# Reshaping an antibody against RNA polymerase subunit Rpo5

The target, DNA-directed RNA polymerase subunit Rpo5: MKRFAVQDHELVPEHILLTPEEAQQVLMQYGVEARHLPKIHVTDPVAKEIGAKVGDIIKIKRKSPTAKESIFYRLVID

The starting antibody Fv: VH: QITLKESGPTLVKPTQTLTLTCTFSGFSLSASYWVASWIRQPPGKALEWLALIDSSDIKYNNPSLKSRLTVTKDTSKNQVVLTMTNMDPVDTATYYCARSYDYGALDYWGQGTLVTVSS VL: DIQMTQSPSSLSTSVGDRVTITCRASQGINDALAWYQQKPGKAPKLLIYEADTLASGVASRFSGSGSGTDFTFTISSLQPEDVATYFCQQYFFAISTFGQGTKLEIK

A model of the two together, with the target as the first chain:
């Protein structure tokens, strides 16, 4: 049987650069500090494409086979 | 088809350093957005997440073990390596490596290797 | 650290019965929740990811639901081959955690 075809069908997930206000709201919503989020290098091609800077938070939308969107976040680091 | 295989010693004495290697087949570590995790399971007990390394060399360790764990990768050998210092009998467990895509769920697991820590 | 609490710790029921297992996160994790099945002597197998999405090749009697902190895993009609230990896992934060597991047996 094919592996997880769902995660396997890799379209690059949508990456959205959050404003400082949006980033603050995310951290408050989850009761965490930015350092608790998974990270992405500022040099990552996708981070560069969206103009992310160190300290920014990126919102990631992943689509399931049923078109459900799952929301994740990344802290941009050097 | 992607497969993972853990290798290393099956018997370690207390205070020694454990080194385990996870070898990937059917998938190249030169690719982007993979995450490799190490998980252990003492006999009859729960799964415990230990550490991860991703394709960009970002690393995280379980805080309860953080000073004991080191994870590295060797892309040319298609391997991820776990080092755990100061082994103790309570560290006796089956050790697994597993993969996810971009910090998702663990979709591929190795078969696991039992490591016994005993005099 | 975020804690994942599974209920019950063990369960014994009959073939054909509906099985429900719950997992609670100590803080919100959106839908970043996976369910794994582990048979004795084997590695865990991913069944459900992102709370409710069935992994490829997994039987349709398995399902998941929930978001935020409260999650449910269901087997609609228990089969003999479903005897295993089931684990939840959150992967929303950098440091991941597993629930303590639920051992499922048949009466």

The site combined hydrophobic target residues (V6, Y30, P38, F72, I77) with basic ones (K39, R62, K68, R74). The starting heavy chain covered target P38 to D44 and reached R62 and R74, while the light chain lay across target Y30, H36 and K68 to Y73.

Antibody residues are labelled heavy or light and numbered sequentially along each chain. Nothing was tested at the bench: structures and binding outcomes alike were computed.

1. The first variant combined heavy I58V, A105P and D107E. Heavy I58, in CDR-H2, rested on target K39, I40, H41 and I77; the other two, in CDR-H3, grazed target Q7. Predicted binding was weaker than at the start. The glutamate met target V6 and Q7, but the valine lost I40 and I77, so its shorter reach may have contributed.

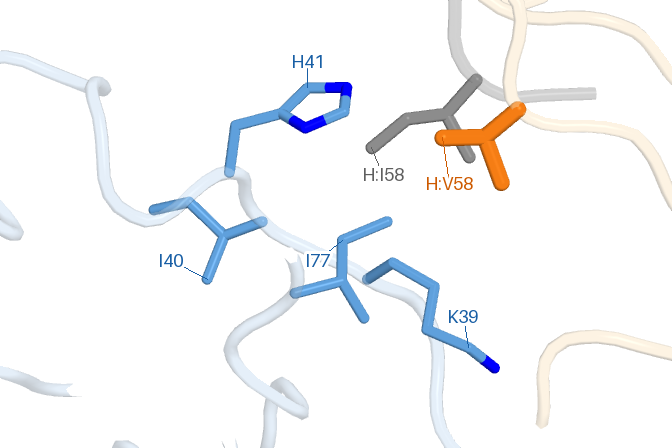
Heavy I58V, with the old side chain gray, the new one orange, and target K39, I40, H41 and I77 blue. In every panel, a dashed line is a polar contact in that particular model; some don't hold up in repeat predictions, and the text doesn't count them.

2. Heavy Y60W replaced a CDR-H2 tyrosine hydrogen-bonded to target K39. The substitution was predicted to be deleterious. Tryptophan lay against target L37 and K39 without that bonding, and light A94 lost its backbone hydrogen bond to target H36. The larger ring may have disturbed the local fit.

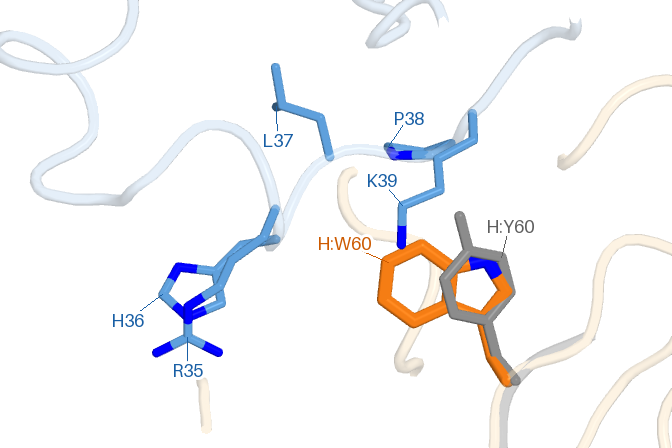
Heavy Y60W beside target R35 to K39.

3. Heavy I58Y and D107N came with light A94G. The isoleucine covered target K39 to H41 and I77, the aspartate brushed Q7, and the CDR-L3 alanine bonded backbone to backbone with H36. The modelled interaction got much weaker. Tyrosine hydrogen-bonded to target K39 and glycine kept the backbone bond, but the antibody shifted and heavy Y60 left target K39. No single substitution could be blamed.

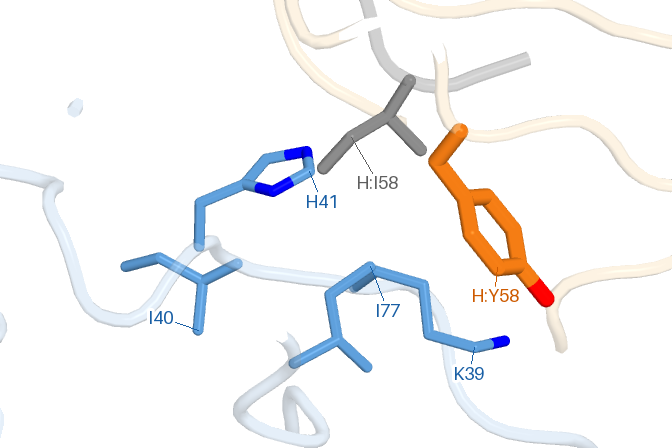
Heavy I58Y near target K39, I40, H41 and I77.

4. Light A94L enlarged the alanine whose backbone held target H36. This brought a predicted gain and became the running best. Leucine kept the bond and reached target P38. That nonpolar contact probably helped, even though heavy Y60 came away from target K39.

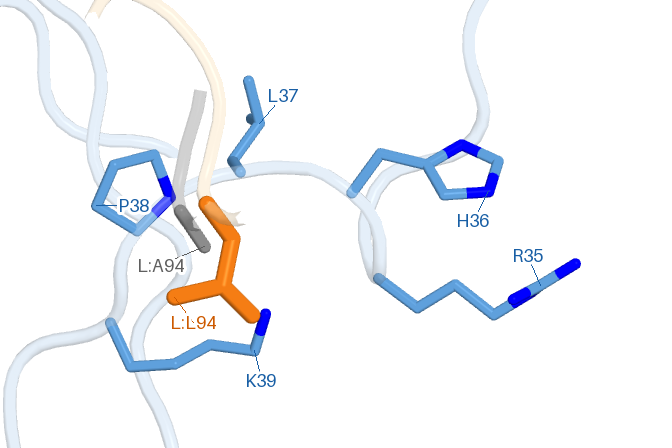
Light A94L alongside target R35 to K39.

5. Next came heavy A31M and I58S with light Y91L. The CDR-H1 alanine had no regular partner, the isoleucine touched target K39, H41 and I77, and the CDR-L3 tyrosine sat on target F72. The predicted loss was large. Methionine found target F4 and serine hydrogen-bonded to H41, but light L91 and F92 both lacked contact with target F72. Reduced hydrophobic coverage there and at target I77 was a plausible cause.

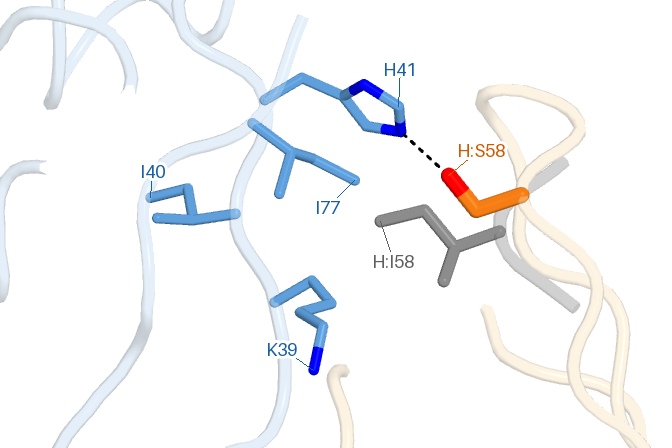
Heavy I58S with target K39, I40, H41 and I77.

6. Heavy S56G joined light N30P and D52Q. The CDR-H2 serine made a backbone hydrogen bond with target H41, the CDR-L1 asparagine bonded to target Y30 and the I71 backbone, and the CDR-L2 aspartate paired with target K68. By the model, this variant was far less likely to bind. Glycine kept its bond, while proline and glutamine merely touched target Y30 and K68, suggesting that the lost polar contacts mattered.

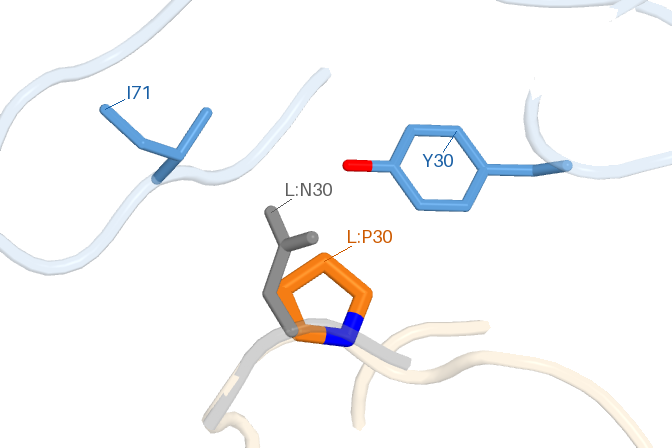
Light N30P beside target Y30 and I71.

7. Light D52Q alone altered the aspartate that formed a salt bridge with target K68. Predicted binding was weaker. Glutamine still touched the lysine but offered no opposing charge, the likely cost. The previous variant's larger drop presumably involved its other substitutions too.

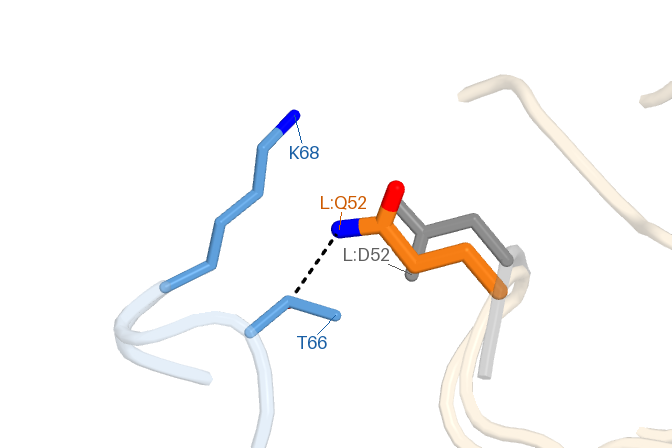
Light D52Q near target T66 and K68.

8. This variant carried heavy Y33E and S56V with light F93T. The CDR-H1 tyrosine hydrogen-bonded to target D44, the serine bonded to H41, and the CDR-L3 phenylalanine covered Y30 and V32. The modelled interaction weakened. Glutamate held no contact, perhaps repelled by target D44. Valine touched target H41 without bonding, threonine moved to H36, and target F72 lost some cover, leaving several possible causes.

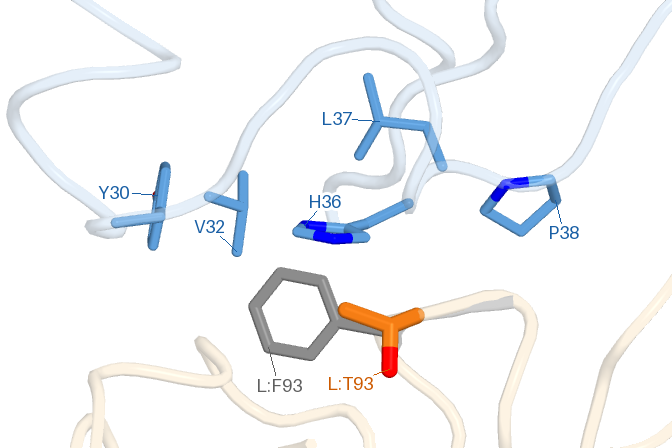
Light F93T among target Y30, V32 and H36 to P38.

9. Heavy A31S and I58Y changed the unengaged alanine and the isoleucine on target K39, H41 and I77. The pair was predicted to be beneficial and was carried forward. Serine stayed free, while tyrosine lay on target K39 and I77. Nearby, heavy D54 gained a hydrogen bond to target H41 and heavy Y103 reached target K39, although heavy D102 lost its salt bridges. The ring may have suited this surface, but its showing in variant 3 suggested that context mattered.

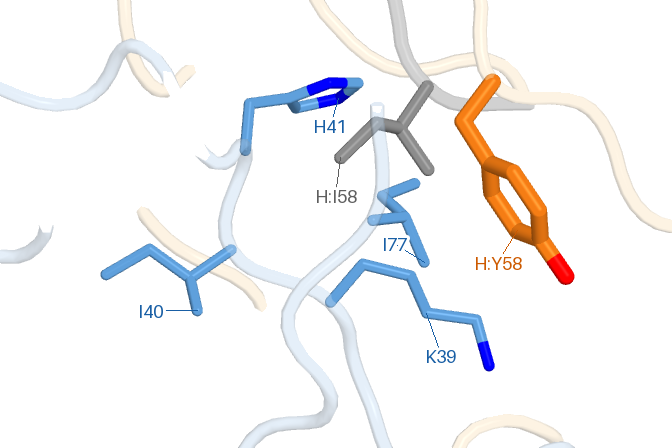
Heavy I58Y against target K39, I40, H41 and I77.

10. Light N30W and D31G replaced CDR-L1 neighbours: the asparagine bonded to target Y30 and I71, the aspartate to K68 and S70. Predicted binding was about the same, so the running best stood. Tryptophan bonded to target Y30 and spread over S70 and I71. Target K68 lost its salt bridges to light D31 and D52, and the contacts did not explain why that was tolerated.

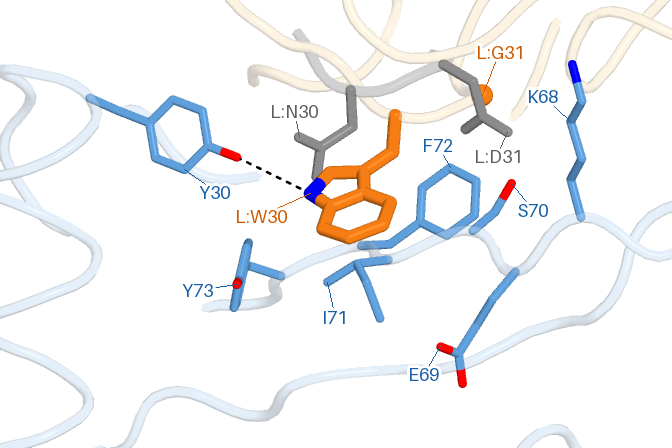
Light N30W and D31G with target Y30 and K68 to Y73.

11. Light N30W by itself removed the asparagine linking target Y30 and I71. It was predicted to be neutral and was not kept. Tryptophan preserved the bond to target Y30 and leaned on E69 and I71, perhaps an even trade for the lost bond to the I71 backbone.

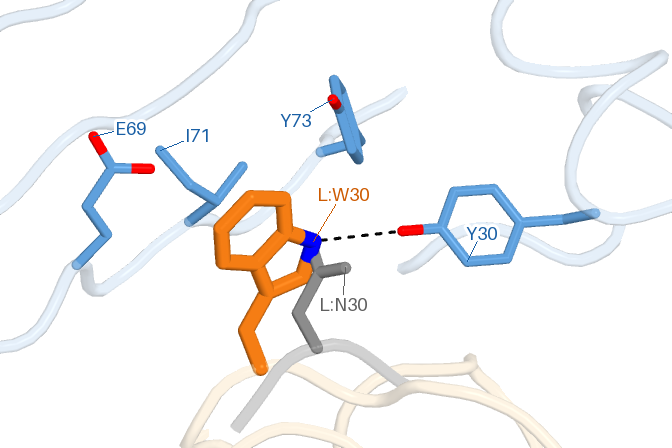
Light N30W beside target Y30, E69, I71 and Y73.

12. Heavy S56K and G104W accompanied light N30W. The serine touched target H41, the CDR-H3 glycine had no lasting contact, and the asparagine bonded to target Y30 and I71. The modelled interaction got stronger, and all three entered the running best. Lysine added a hydrogen bond to target T43, and heavy W104 settled against target F4, I60 and F72. Since light N30W alone had been neutral, the gain probably involved one or both heavy substitutions.

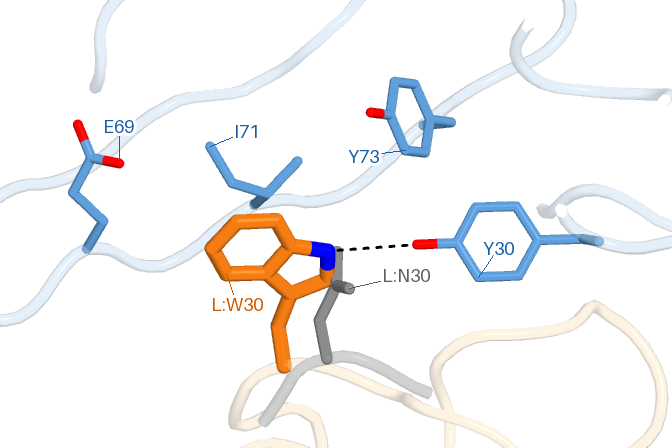
Light N30W near target Y30, E69, I71 and Y73.

13. Heavy D54H was combined with light Q27W and F93Y. The CDR-H2 aspartate bonded to target H41, the CDR-L1 glutamine skimmed target Y30, and the phenylalanine rested on Y30 and V32. Predicted binding was far weaker. The model could not place the antibody reliably, so no contacts were available to explain the drop.

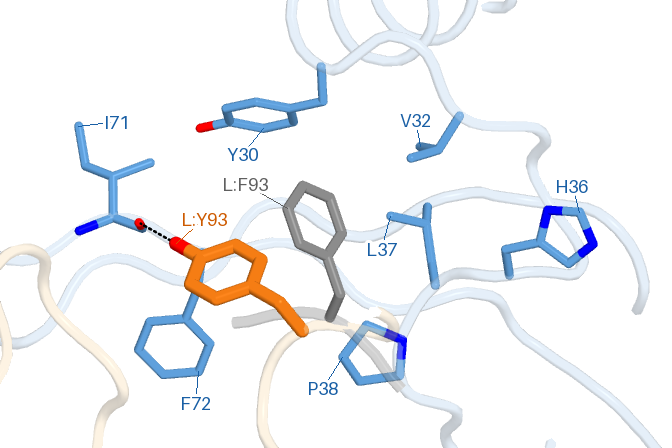
Light F93Y with target residues including Y30, V32, H36 and F72.

14. Heavy Y58F took the hydroxyl off the ring lying on target K39 and I77. The modelled interaction hardly changed, and tyrosine stayed. Phenylalanine touched the same residues, implying that the hydroxyl contributed little.

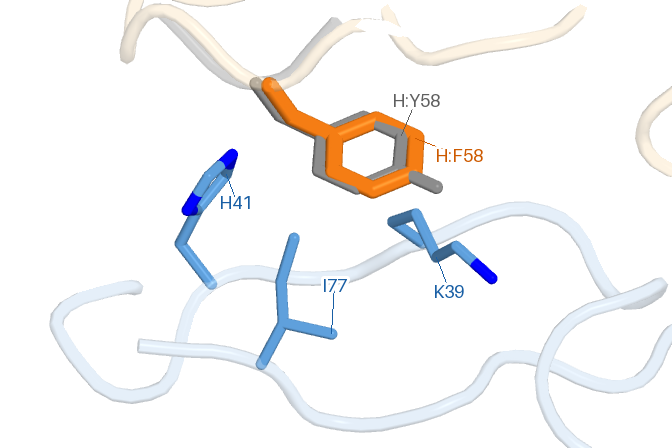
Heavy Y58F beside target K39, H41 and I77.

15. Heavy W104S and D107Q went in with light W30G. Heavy W104 covered target F4, I60 and F72, the aspartate grazed target F4 to V6, and light W30 engaged target Y30, E69 and I71. The result was a predicted loss. Glutamine bonded to the target V6 backbone, but serine and glycine touched almost nothing, and heavy D102 released target R74. Losing the large rings probably outweighed the new bond.

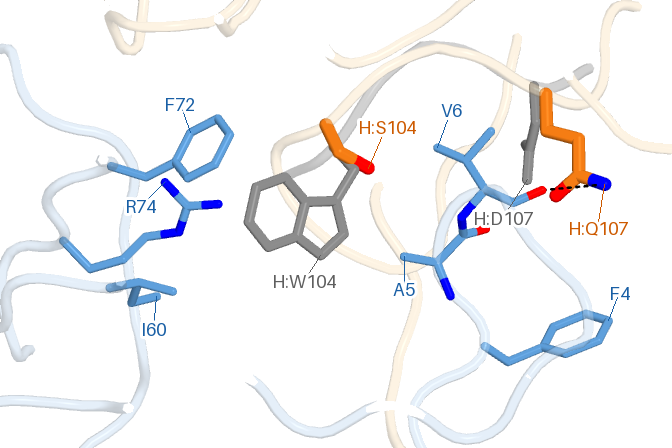
Heavy W104S and D107Q with target F4 to V6, I60, F72 and R74.

16. Heavy Y101D and D102R changed a CDR-H3 tyrosine lying along target K2 to F4 and the aspartate paired with target R74. The variant was about as likely to bind, by the model, and was not adopted. The new aspartate had no partner, while arginine kept only the backbone hydrogen bond to target R74. The old side chains may have mattered less than their contacts suggested.

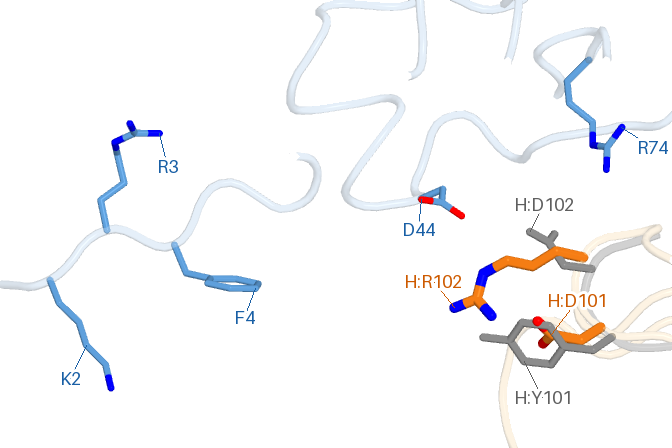
Heavy Y101D and D102R near target K2 to F4, D44 and R74.

17. Light L94F replaced the leucine that bonded through its backbone to target H36 and nestled against H36, L37 and P38. It was predicted to be strongly deleterious. No dependable binding arrangement emerged; possibly the rigid ring was too bulky for a spot that accommodated leucine.

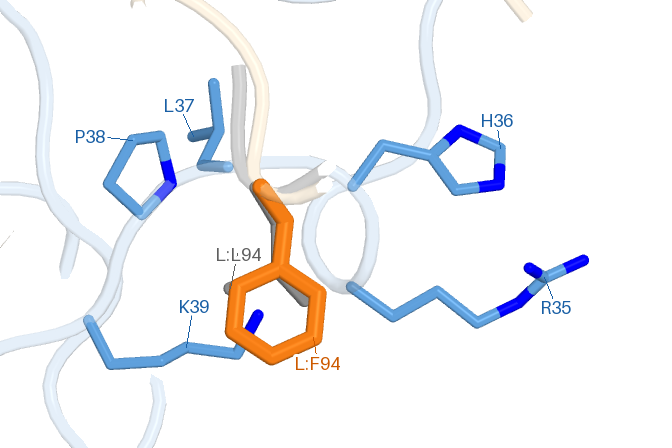
Light L94F alongside target R35 to K39.

The best design overall was variant 12: VH: QITLKESGPTLVKPTQTLTLTCTFSGFSLSSSYWVASWIRQPPGKALEWLALIDSKDYKYNNPSLKSRLTVTKDTSKNQVVLTMTNMDPVDTATYYCARSYDYWALDYWGQGTLVTVSS VL: DIQMTQSPSSLSTSVGDRVTITCRASQGIWDALAWYQQKPGKAPKLLIYEADTLASGVASRFSGSGSGTDFTFTISSLQPEDVATYFCQQYFFLISTFGQGTKLEIK

It carried heavy A31S, S56K, I58Y and G104W with light N30W and A94L. Its predicted binding was far stronger than at the start, and its interface was modelled with confidence.

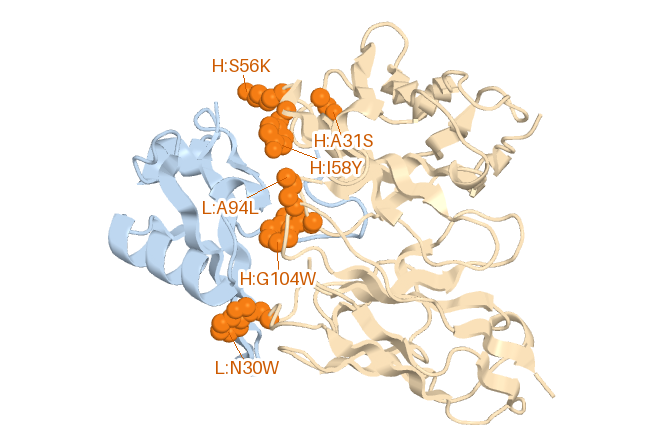
The final complex, with the target pale blue, the antibody pale orange, and side chains that differ from the start as orange spheres.

Against Rpo5, the predictions favored well-fitted hydrophobic side chains alongside polar contacts. The clearest evidence came from single substitutions: leucine at light 94 against target P38, with its backbone bond to H36 intact, and aspartate at light 52 facing target K68. At heavy 58, tyrosine and phenylalanine served about equally over target K39 and I77.

Combined substitutions gave less certain support to tryptophan at heavy 104 over target F4, I60 and F72, lysine at heavy 56 near target T43, and aromatic rings at light 91 and 93 around target F72 and Y30. Light 30 accepted asparagine or tryptophan, both able to hydrogen-bond to target Y30. Not every salt bridge appeared necessary, since those of light D31 and heavy D102 were lost in neutral variants.

The predictions disfavored phenylalanine at light 94, glutamine at light 52 and tryptophan at heavy 60, along with combinations that shrank heavy 58 or stripped aromatic cover from target F72.